Q: The target is YtfP, a putative gamma-glutamylcyclotransferase family protein from Filomicrobium.

Target sequence: MSEDDRYHLFVYGTLMRAASGALGARERQRLACGATTLGAAWVTGQLYDLGGYPGAVLADENRGVVVHGEVMRLADPDAVFRWLDPYEDVTPGGSPSDLYRRILTCATLANGTRRGCWIYTLRRAPDGLKVLSNGRWQ

Starting nanobody, numbered sequentially: QVQLQESGGGLVQAGGSLRLSCAASGYTGIFSYNGWYRQAPGKEREFVAAIIKGGSTNYADSVKGRFTISRDNAKNTVYLQMNSLKPEDTAVYYCAAYGSDLTSNLYWGQGTQVTVSS

Backbone model:
Amino acid sequence: MSEDDRYHLFVYGTLMRAASGALGARERQRLACGATTLGAAWVTGQLYDLGGYPGAVLADENRGVVVHGEVMRLADPDAVFRWLDPYEDVTPGGSPSDLYRRILTCATLANGTRRGCWIYTLRRAPDGLKVLSNGRWQ
Amino acid sequence: QVQLQESGGGLVQAGGSLRLSCAASGYTGIFSYNGWYRQAPGKEREFVAAIIKGGSTNYADSVKGRFTISRDNAKNTVYLQMNSLKPEDTAVYYCAAYGSDLTSNLYWGQGTQVTVSS
Repeated sequence: MSEDDRYHLFVYGTLMRAASGALGARERQRLACGATTLGAAWVTGQLYDLGGYPGAVLADENRGVVVHGEVMRLADPDAVFRWLDPYEDVTPGGSPSDLYRRILTCATLANGTRRGCWIYTLRRAPDGLKVLSNGRWQ
Repeated sequence: QVQLQESGGGLVQAGGSLRLSCAASGYTGIFSYNGWYRQAPGKEREFVAAIIKGGSTNYADSVKGRFTISRDNAKNTVYLQMNSLKPEDTAVYYCAAYGSDLTSNLYWGQGTQVTVSS
């Protein structure tokens, strides 16, 4: 992972620029002020519907299942994650009982370019919640 | 081992209120996710409300402003306060819980009937 990877964030739910509704509205605005889009992208994984939140679980690339989203370049990642981690309820340093964790992964942009980036994923796949088979939230 | 038990359902007139409870046993921590779902006859189970470990909440649009989810960690109990009830809210209400530090299983209660008469 290059140093530049840490400046990029993959979003796939309420933080996407195209997302609507009240949930995440303030956070979308804050991201719009502090980030620029690299455009549509995907990661290999399954997308779950937690009934008001999406949650991705990454998978090996040979599985053929994808989560669709977009990559943003953050002007100041440390400043963004200072407020975004608490918004996502990610405990400082992480906790086994957190619902989400922030990890580095590799996304594929629409033009085929691969980009290292941050993602918020579920810490563990929840059996019994609905899988969004098209890989898109909404 | 982990068990969820709903209570507080019943028959109520439109415009009325009910408070559902979901008591958990067999787990002493704080669940990563707690949710309420409902299922009317002949329909799919639908999301109603959720609360995550840190206290953030979310609601289905159809109940926003009328229903409130809350959690009492000392009692290991999740509540759903339902106000301004409508006949369309008639359903079996299920609570669900998920602990990222437990098994992959999502735990479900047995359900409690809520009937709203006009």

A: All structures and binding outcomes here are computed, not measured.

Q: How does the Y98W variant bind compared with the starting nanobody?

A: Far more weakly, the prediction says. In CDR3, Y98 lies against target L99, R124 and P126 and hydrogen-bonds to the R124 backbone. Tryptophan is bulkier and lacks the hydroxyl, but no reliable complex emerges to show whether either matters.

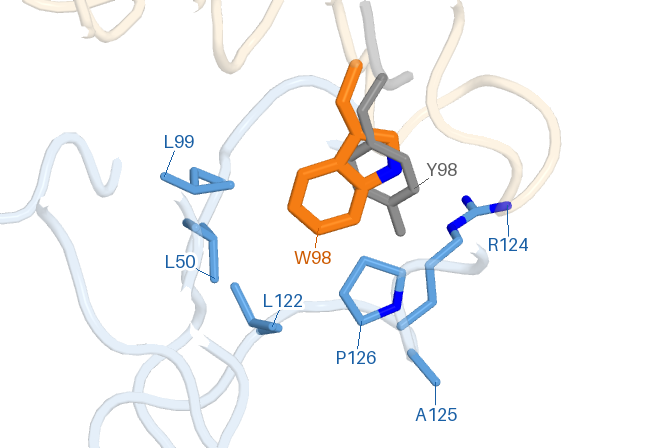
Y98W near target L99, R124 and P126, with the old side chain gray, the new one orange and target residues blue. Throughout, dashed lines are the polar contacts of just the one model drawn; the description keeps to bonds found in a majority of the models.

Q: I'm worried S32L+K53H might wreck binding. Should I be?

A: Yes, binding is predicted to worsen sharply. S32 in CDR1 hydrogen-bonds to the target's S97 backbone, while K53 in CDR2 bonds to S97 and forms a salt bridge with D98. Leucine has no hydroxyl and histidine is mostly uncharged, so either could explain why the variant finds no convincing placement.

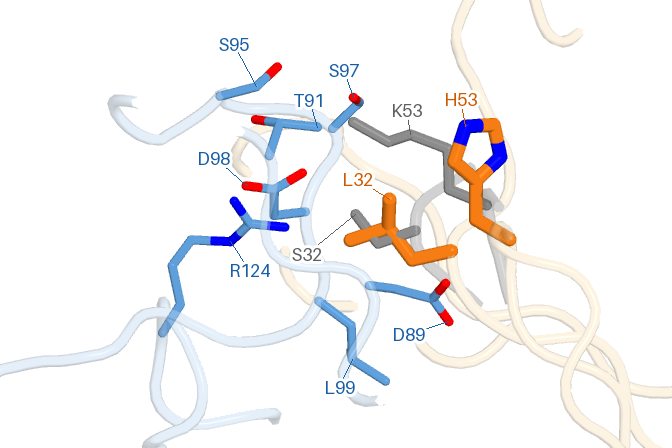
S32L+K53H near target S97, D98 and L99.

Q: Good or bad for binding: L106H?

A: Very bad, as modelled. L106 in CDR3 rests on target L129 and pairs backbones with D127. The variant's position is uncertain, but polar histidine may be a poor partner for leucine.

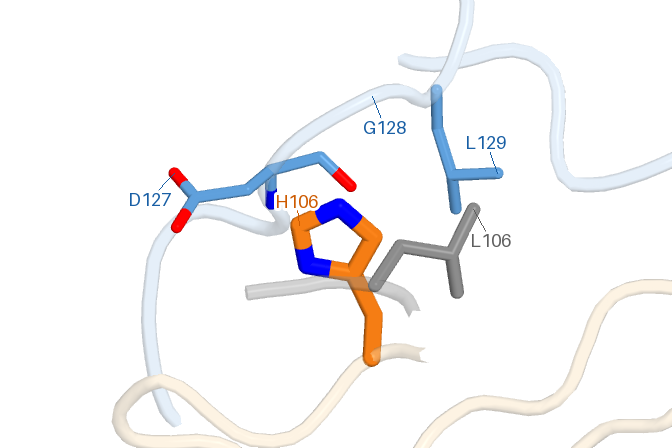
L106H beside target D127, G128 and L129.

Q: What would you anticipate from S56N+Y98W+S100T?

A: A predicted improvement, making this the parent sequence. In CDR2, S56 only grazed target Y53, whereas the longer N56 hydrogen-bonds to Y53 and the Y87 backbone. W98 keeps tyrosine's packing but loses its hydrogen bond. T100 in CDR3 retains serine's bonds to target D98 and R124 and adds the P96 backbone. Since Y98W alone fares badly, its effect evidently depends on the accompanying edits.

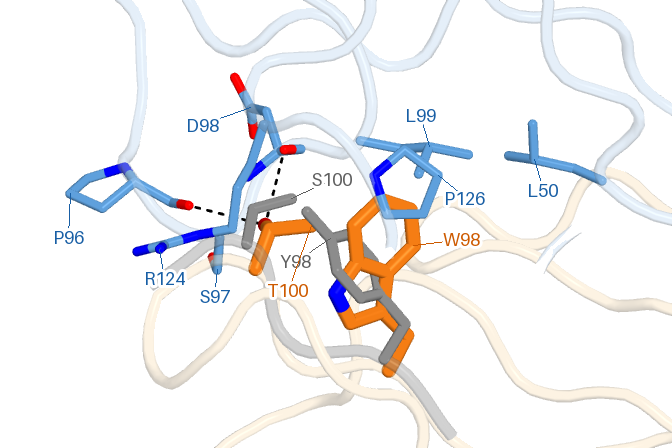
Y98W and S100T among target P96, D98, L99 and R124.

Q: Would I30L+S32N+A50P beat the parent sequence?

A: Probably not; it is predicted to fall far short. In CDR1, I30 skims target S97 and S32 bonds to its backbone, while A50 in CDR2 touches target Y53. With no trustworthy complex, the cause is open: asparagine may crowd serine's site, or proline may distort its strand.

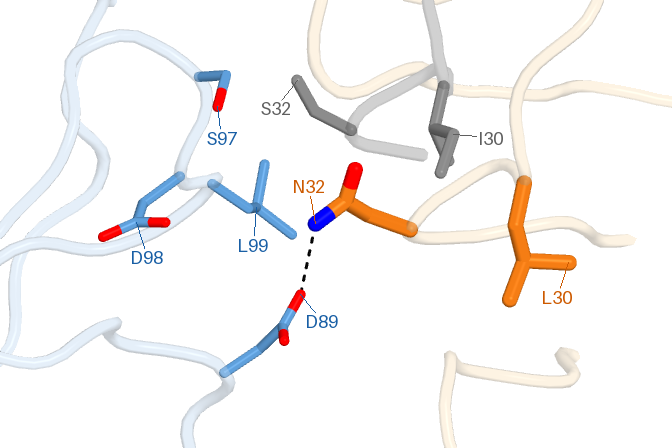
I30L and S32N near target S97, D98 and L99.

Q: Is I52W+N56D+N58M tolerated without loss of affinity?

A: No, predicted affinity drops steeply. In CDR2, I52 sits against target Y53 and L99, N56 bonds to the Y87 backbone, and N58 to the G52 backbone. Tryptophan adds bulk, while aspartate and methionine remove side-chain hydrogen-bond donors. No clear binding mode remains to separate these possibilities.

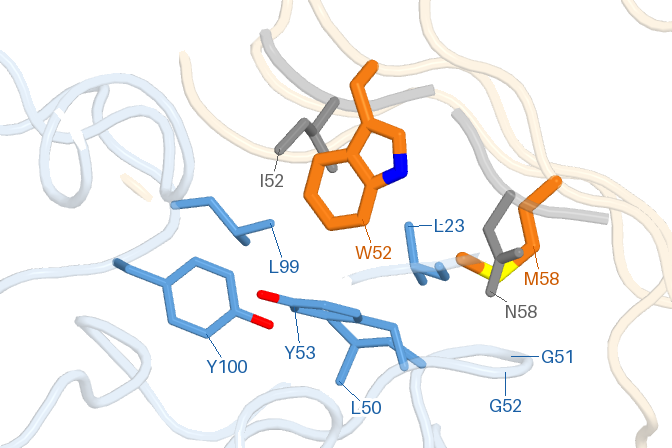
I52W and N58M around target G52, Y53 and L99.

Q: Describe how G54S binds relative to the parent sequence.

A: More tightly in the prediction, so it is carried forward. This CDR2 position keeps its backbone hydrogen bond to target D89, and serine adds a small side chain that nestles against that residue. Binder T103 also gains a backbone bond to target R124. The snugger fit plausibly helps.

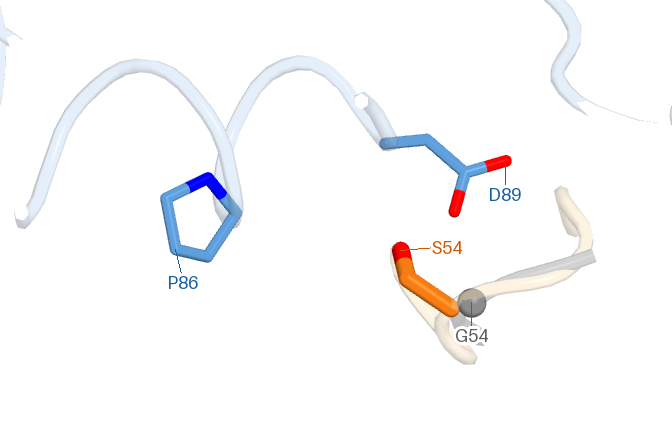
G54S beside target P86 and D89.

Q: Should I worry about S104T?

A: No, it seems to leave predicted binding alone, and the parent sequence stays. At this CDR3 position, threonine preserves the backbone pairing with target D127 and gains contact with R124, but loses the bond to A125. Binder W98 and T103 lose their R124 contacts, so gains and losses may cancel.

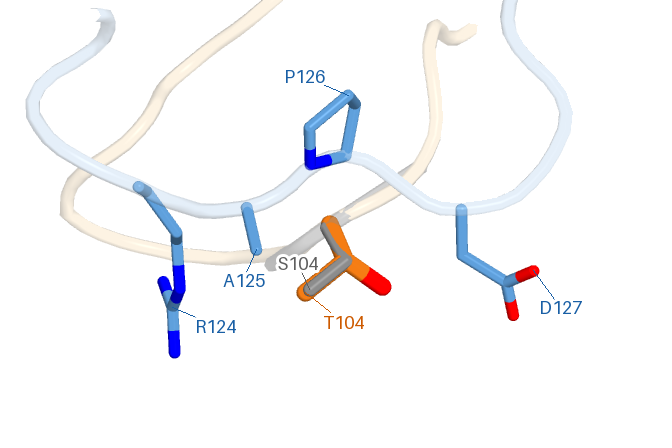
S104T alongside target R124, A125, P126 and D127.

Q: Is S32M good or bad for binding?

A: Very bad, by prediction, with no dependable pose. Methionine cannot replace serine's hydrogen bond to the target's S97 backbone. Every variant with a larger residue here fares badly, suggesting a tight site, though only this one isolates the position.

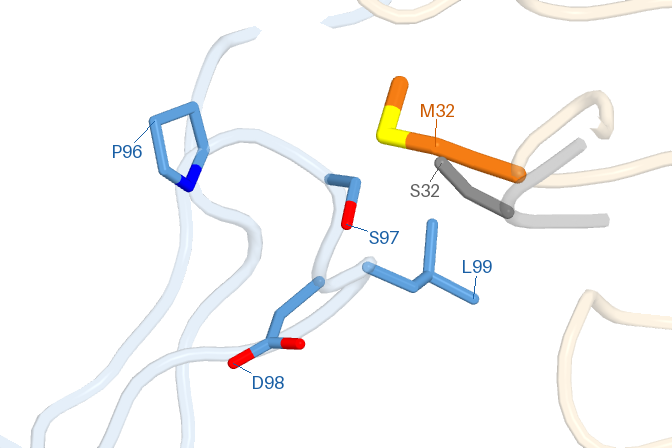
S32M near target S97 and L99.

Q: If you tried T103S+L106Y, what would you expect?

A: Better predicted binding, and it becomes the parent sequence. In CDR3, S103 keeps threonine's backbone bond to target R124. Y106 rests on target L129 as leucine did, and also hydrogen-bonds to the L50 backbone. Some packing elsewhere is lost. Tyrosine's greasy ring and polar tip offer an explanation, though neither edit is tested alone.

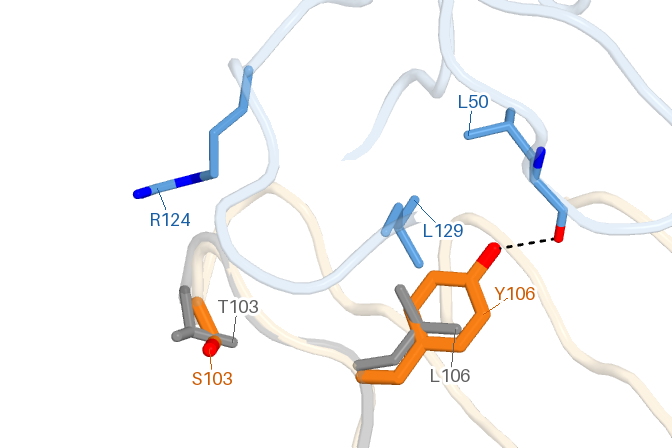
T103S+L106Y with target L50, R124 and L129.

Q: Assuming S104Y were built, would it beat the parent sequence?

A: Probably not; it is modelled as far weaker. Binder S104 hydrogen-bonds to target R124 and pairs backbones with D127, whereas tyrosine merely leans on R124. Binder Y106 also loses its bond to target L50. Given that threonine is tolerated, the large ring probably displaces the loop.

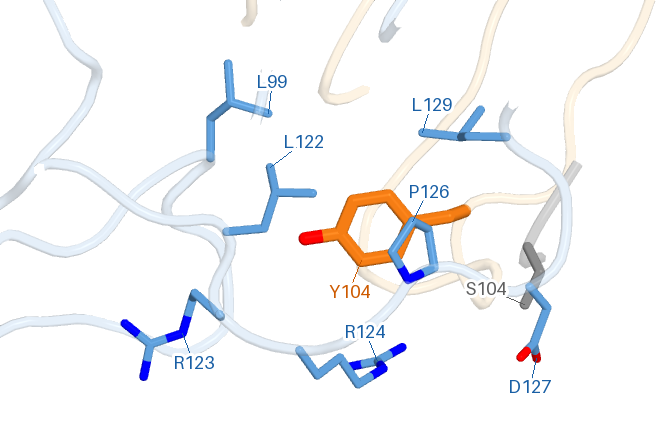
S104Y near target R124 and D127, with the old binder laid onto the new pose.

Q: Is S54G tolerated?

A: No, much of the predicted affinity goes, and the pose becomes uncertain. Glycine removes the side chain touching target D89 and may loosen CDR2. Earlier designs dock well with glycine here, so the contacts don't explain the size of the drop.

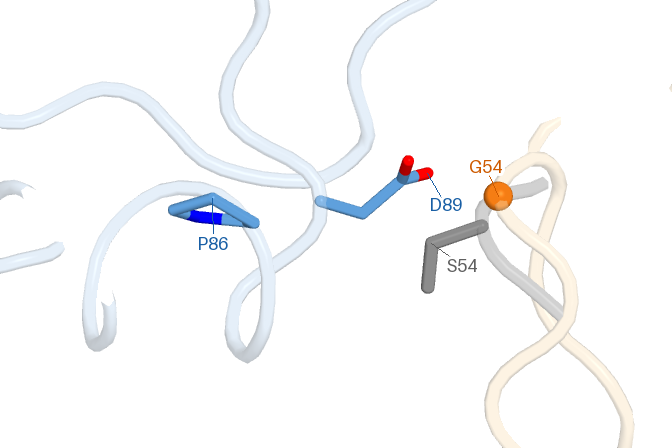
S54G next to target P86 and D89.

Q: How does D101Y compare with the parent sequence?

A: It is expected to bind far more weakly. D101 in CDR3 pairs backbones with target P96 and lies against P96 and S97. Tyrosine could in principle keep that backbone bond, so its bulk or the lost charge may be responsible, but there is no credible complex to inspect.

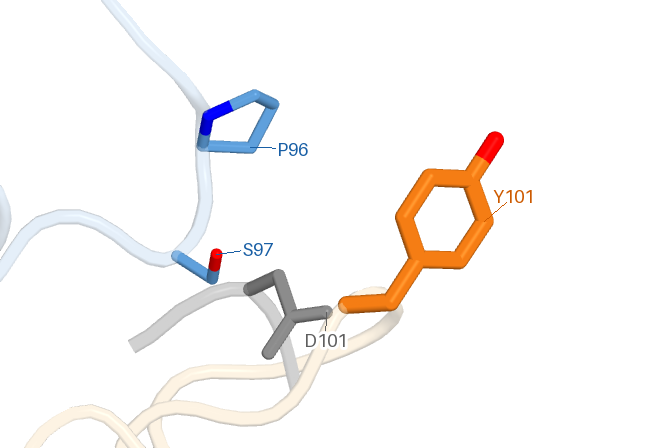
D101Y near target P96 and S97, with the variant laid onto the earlier design's pose.

Q: Might S54V+W98Y wreck binding?

A: Yes, it is predicted to worsen greatly. Valine loses serine's backbone bond to target D89 and hardly reaches it. Tyrosine bonds to the target's D98 backbone and still touches L99, but gives up tryptophan's packing on L122, R124 and P126. Binder D101 and S104 lose their backbone pairings too, suggesting that either edit, or both, shifts CDR3.

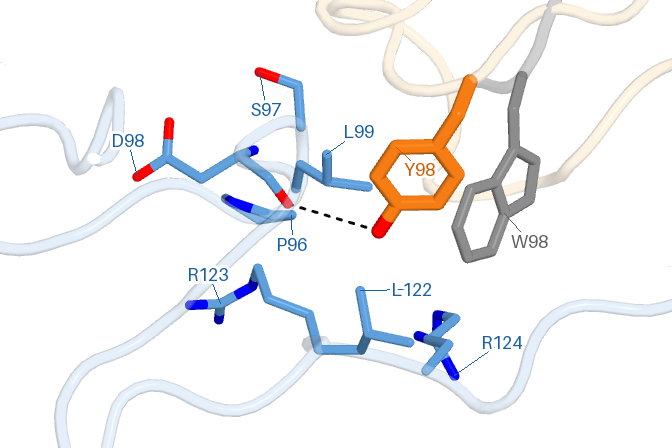
W98Y among target D98, L99, L122 and R124.

Q: Good or bad: W98G+N105H?

A: Very bad, according to the prediction, with no settled pose. Glycine removes the ring covering target L99, L122, R124 and P126. N105 in CDR3 only brushes target D127 and G128, so the missing ring is the likelier cause, though histidine may contribute.

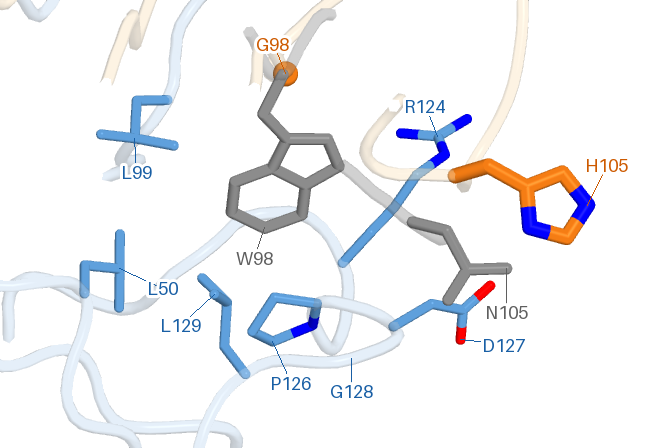
W98G+N105H near target L99, R124, P126 and D127.

Q: What would you anticipate from S103D?

A: A decline in predicted binding. Binder S103 makes a backbone hydrogen bond to target R124. Aspartate might seem a natural partner for arginine, yet it loses that bond and forms no salt bridge. Local geometry appears to matter more than opposite charge.

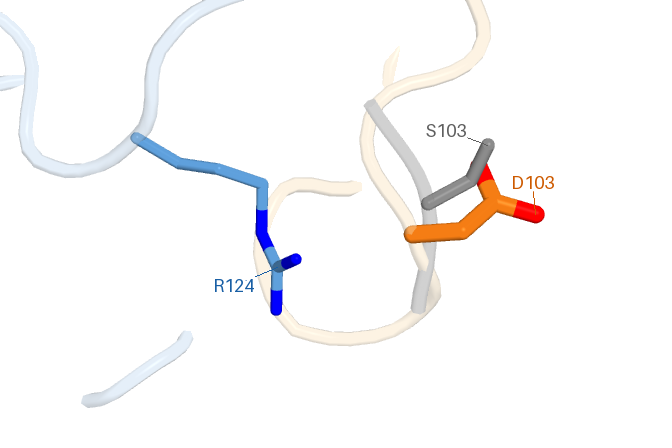
S103D beside target R124.

Q: Which design comes out best overall?

A: The one carrying G54S+S56N+Y98W+S100T+T103S+L106Y. It is predicted to bind far better than the start, with a confidently modelled interface.

Final sequence: QVQLQESGGGLVQAGGSLRLSCAASGYTGIFSYNGWYRQAPGKEREFVAAIIKSGNTNYADSVKGRFTISRDNAKNTVYLQMNSLKPEDTAVYYCAAWGTDLSSNYYWGQGTQVTVSS

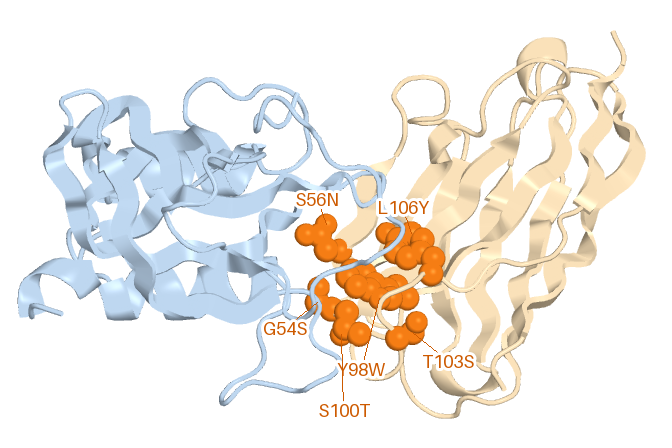
The final complex, with the target pale blue, the binder pale orange and side chains differing from the start as orange spheres.

Q: What does this target want from a binder?

A: The predictions favor hydrogen bonds to its exposed loop backbones, supported by aromatic packing. In CDR3, that means W98 over target L99, L122, R124 and P126, in company with T100 and CDR2's N56, and Y106 spanning target L50 and L129. Compact D101, S103 and a serine or threonine at 104 suit the backbone contacts with target P96, R124 and D127.

In CDR1 and CDR2, they favor small, polar S32 by target S97, positive K53 by D98, S54 against D89, and I52, N56 and N58 around Y53. They argue against bulk at binder positions 32, 101 and 104, glycine at 54 once the other edits are present, aspartate at 103 and histidine at 106. Judge edits in context, because one that hurts alone can belong to a better combination.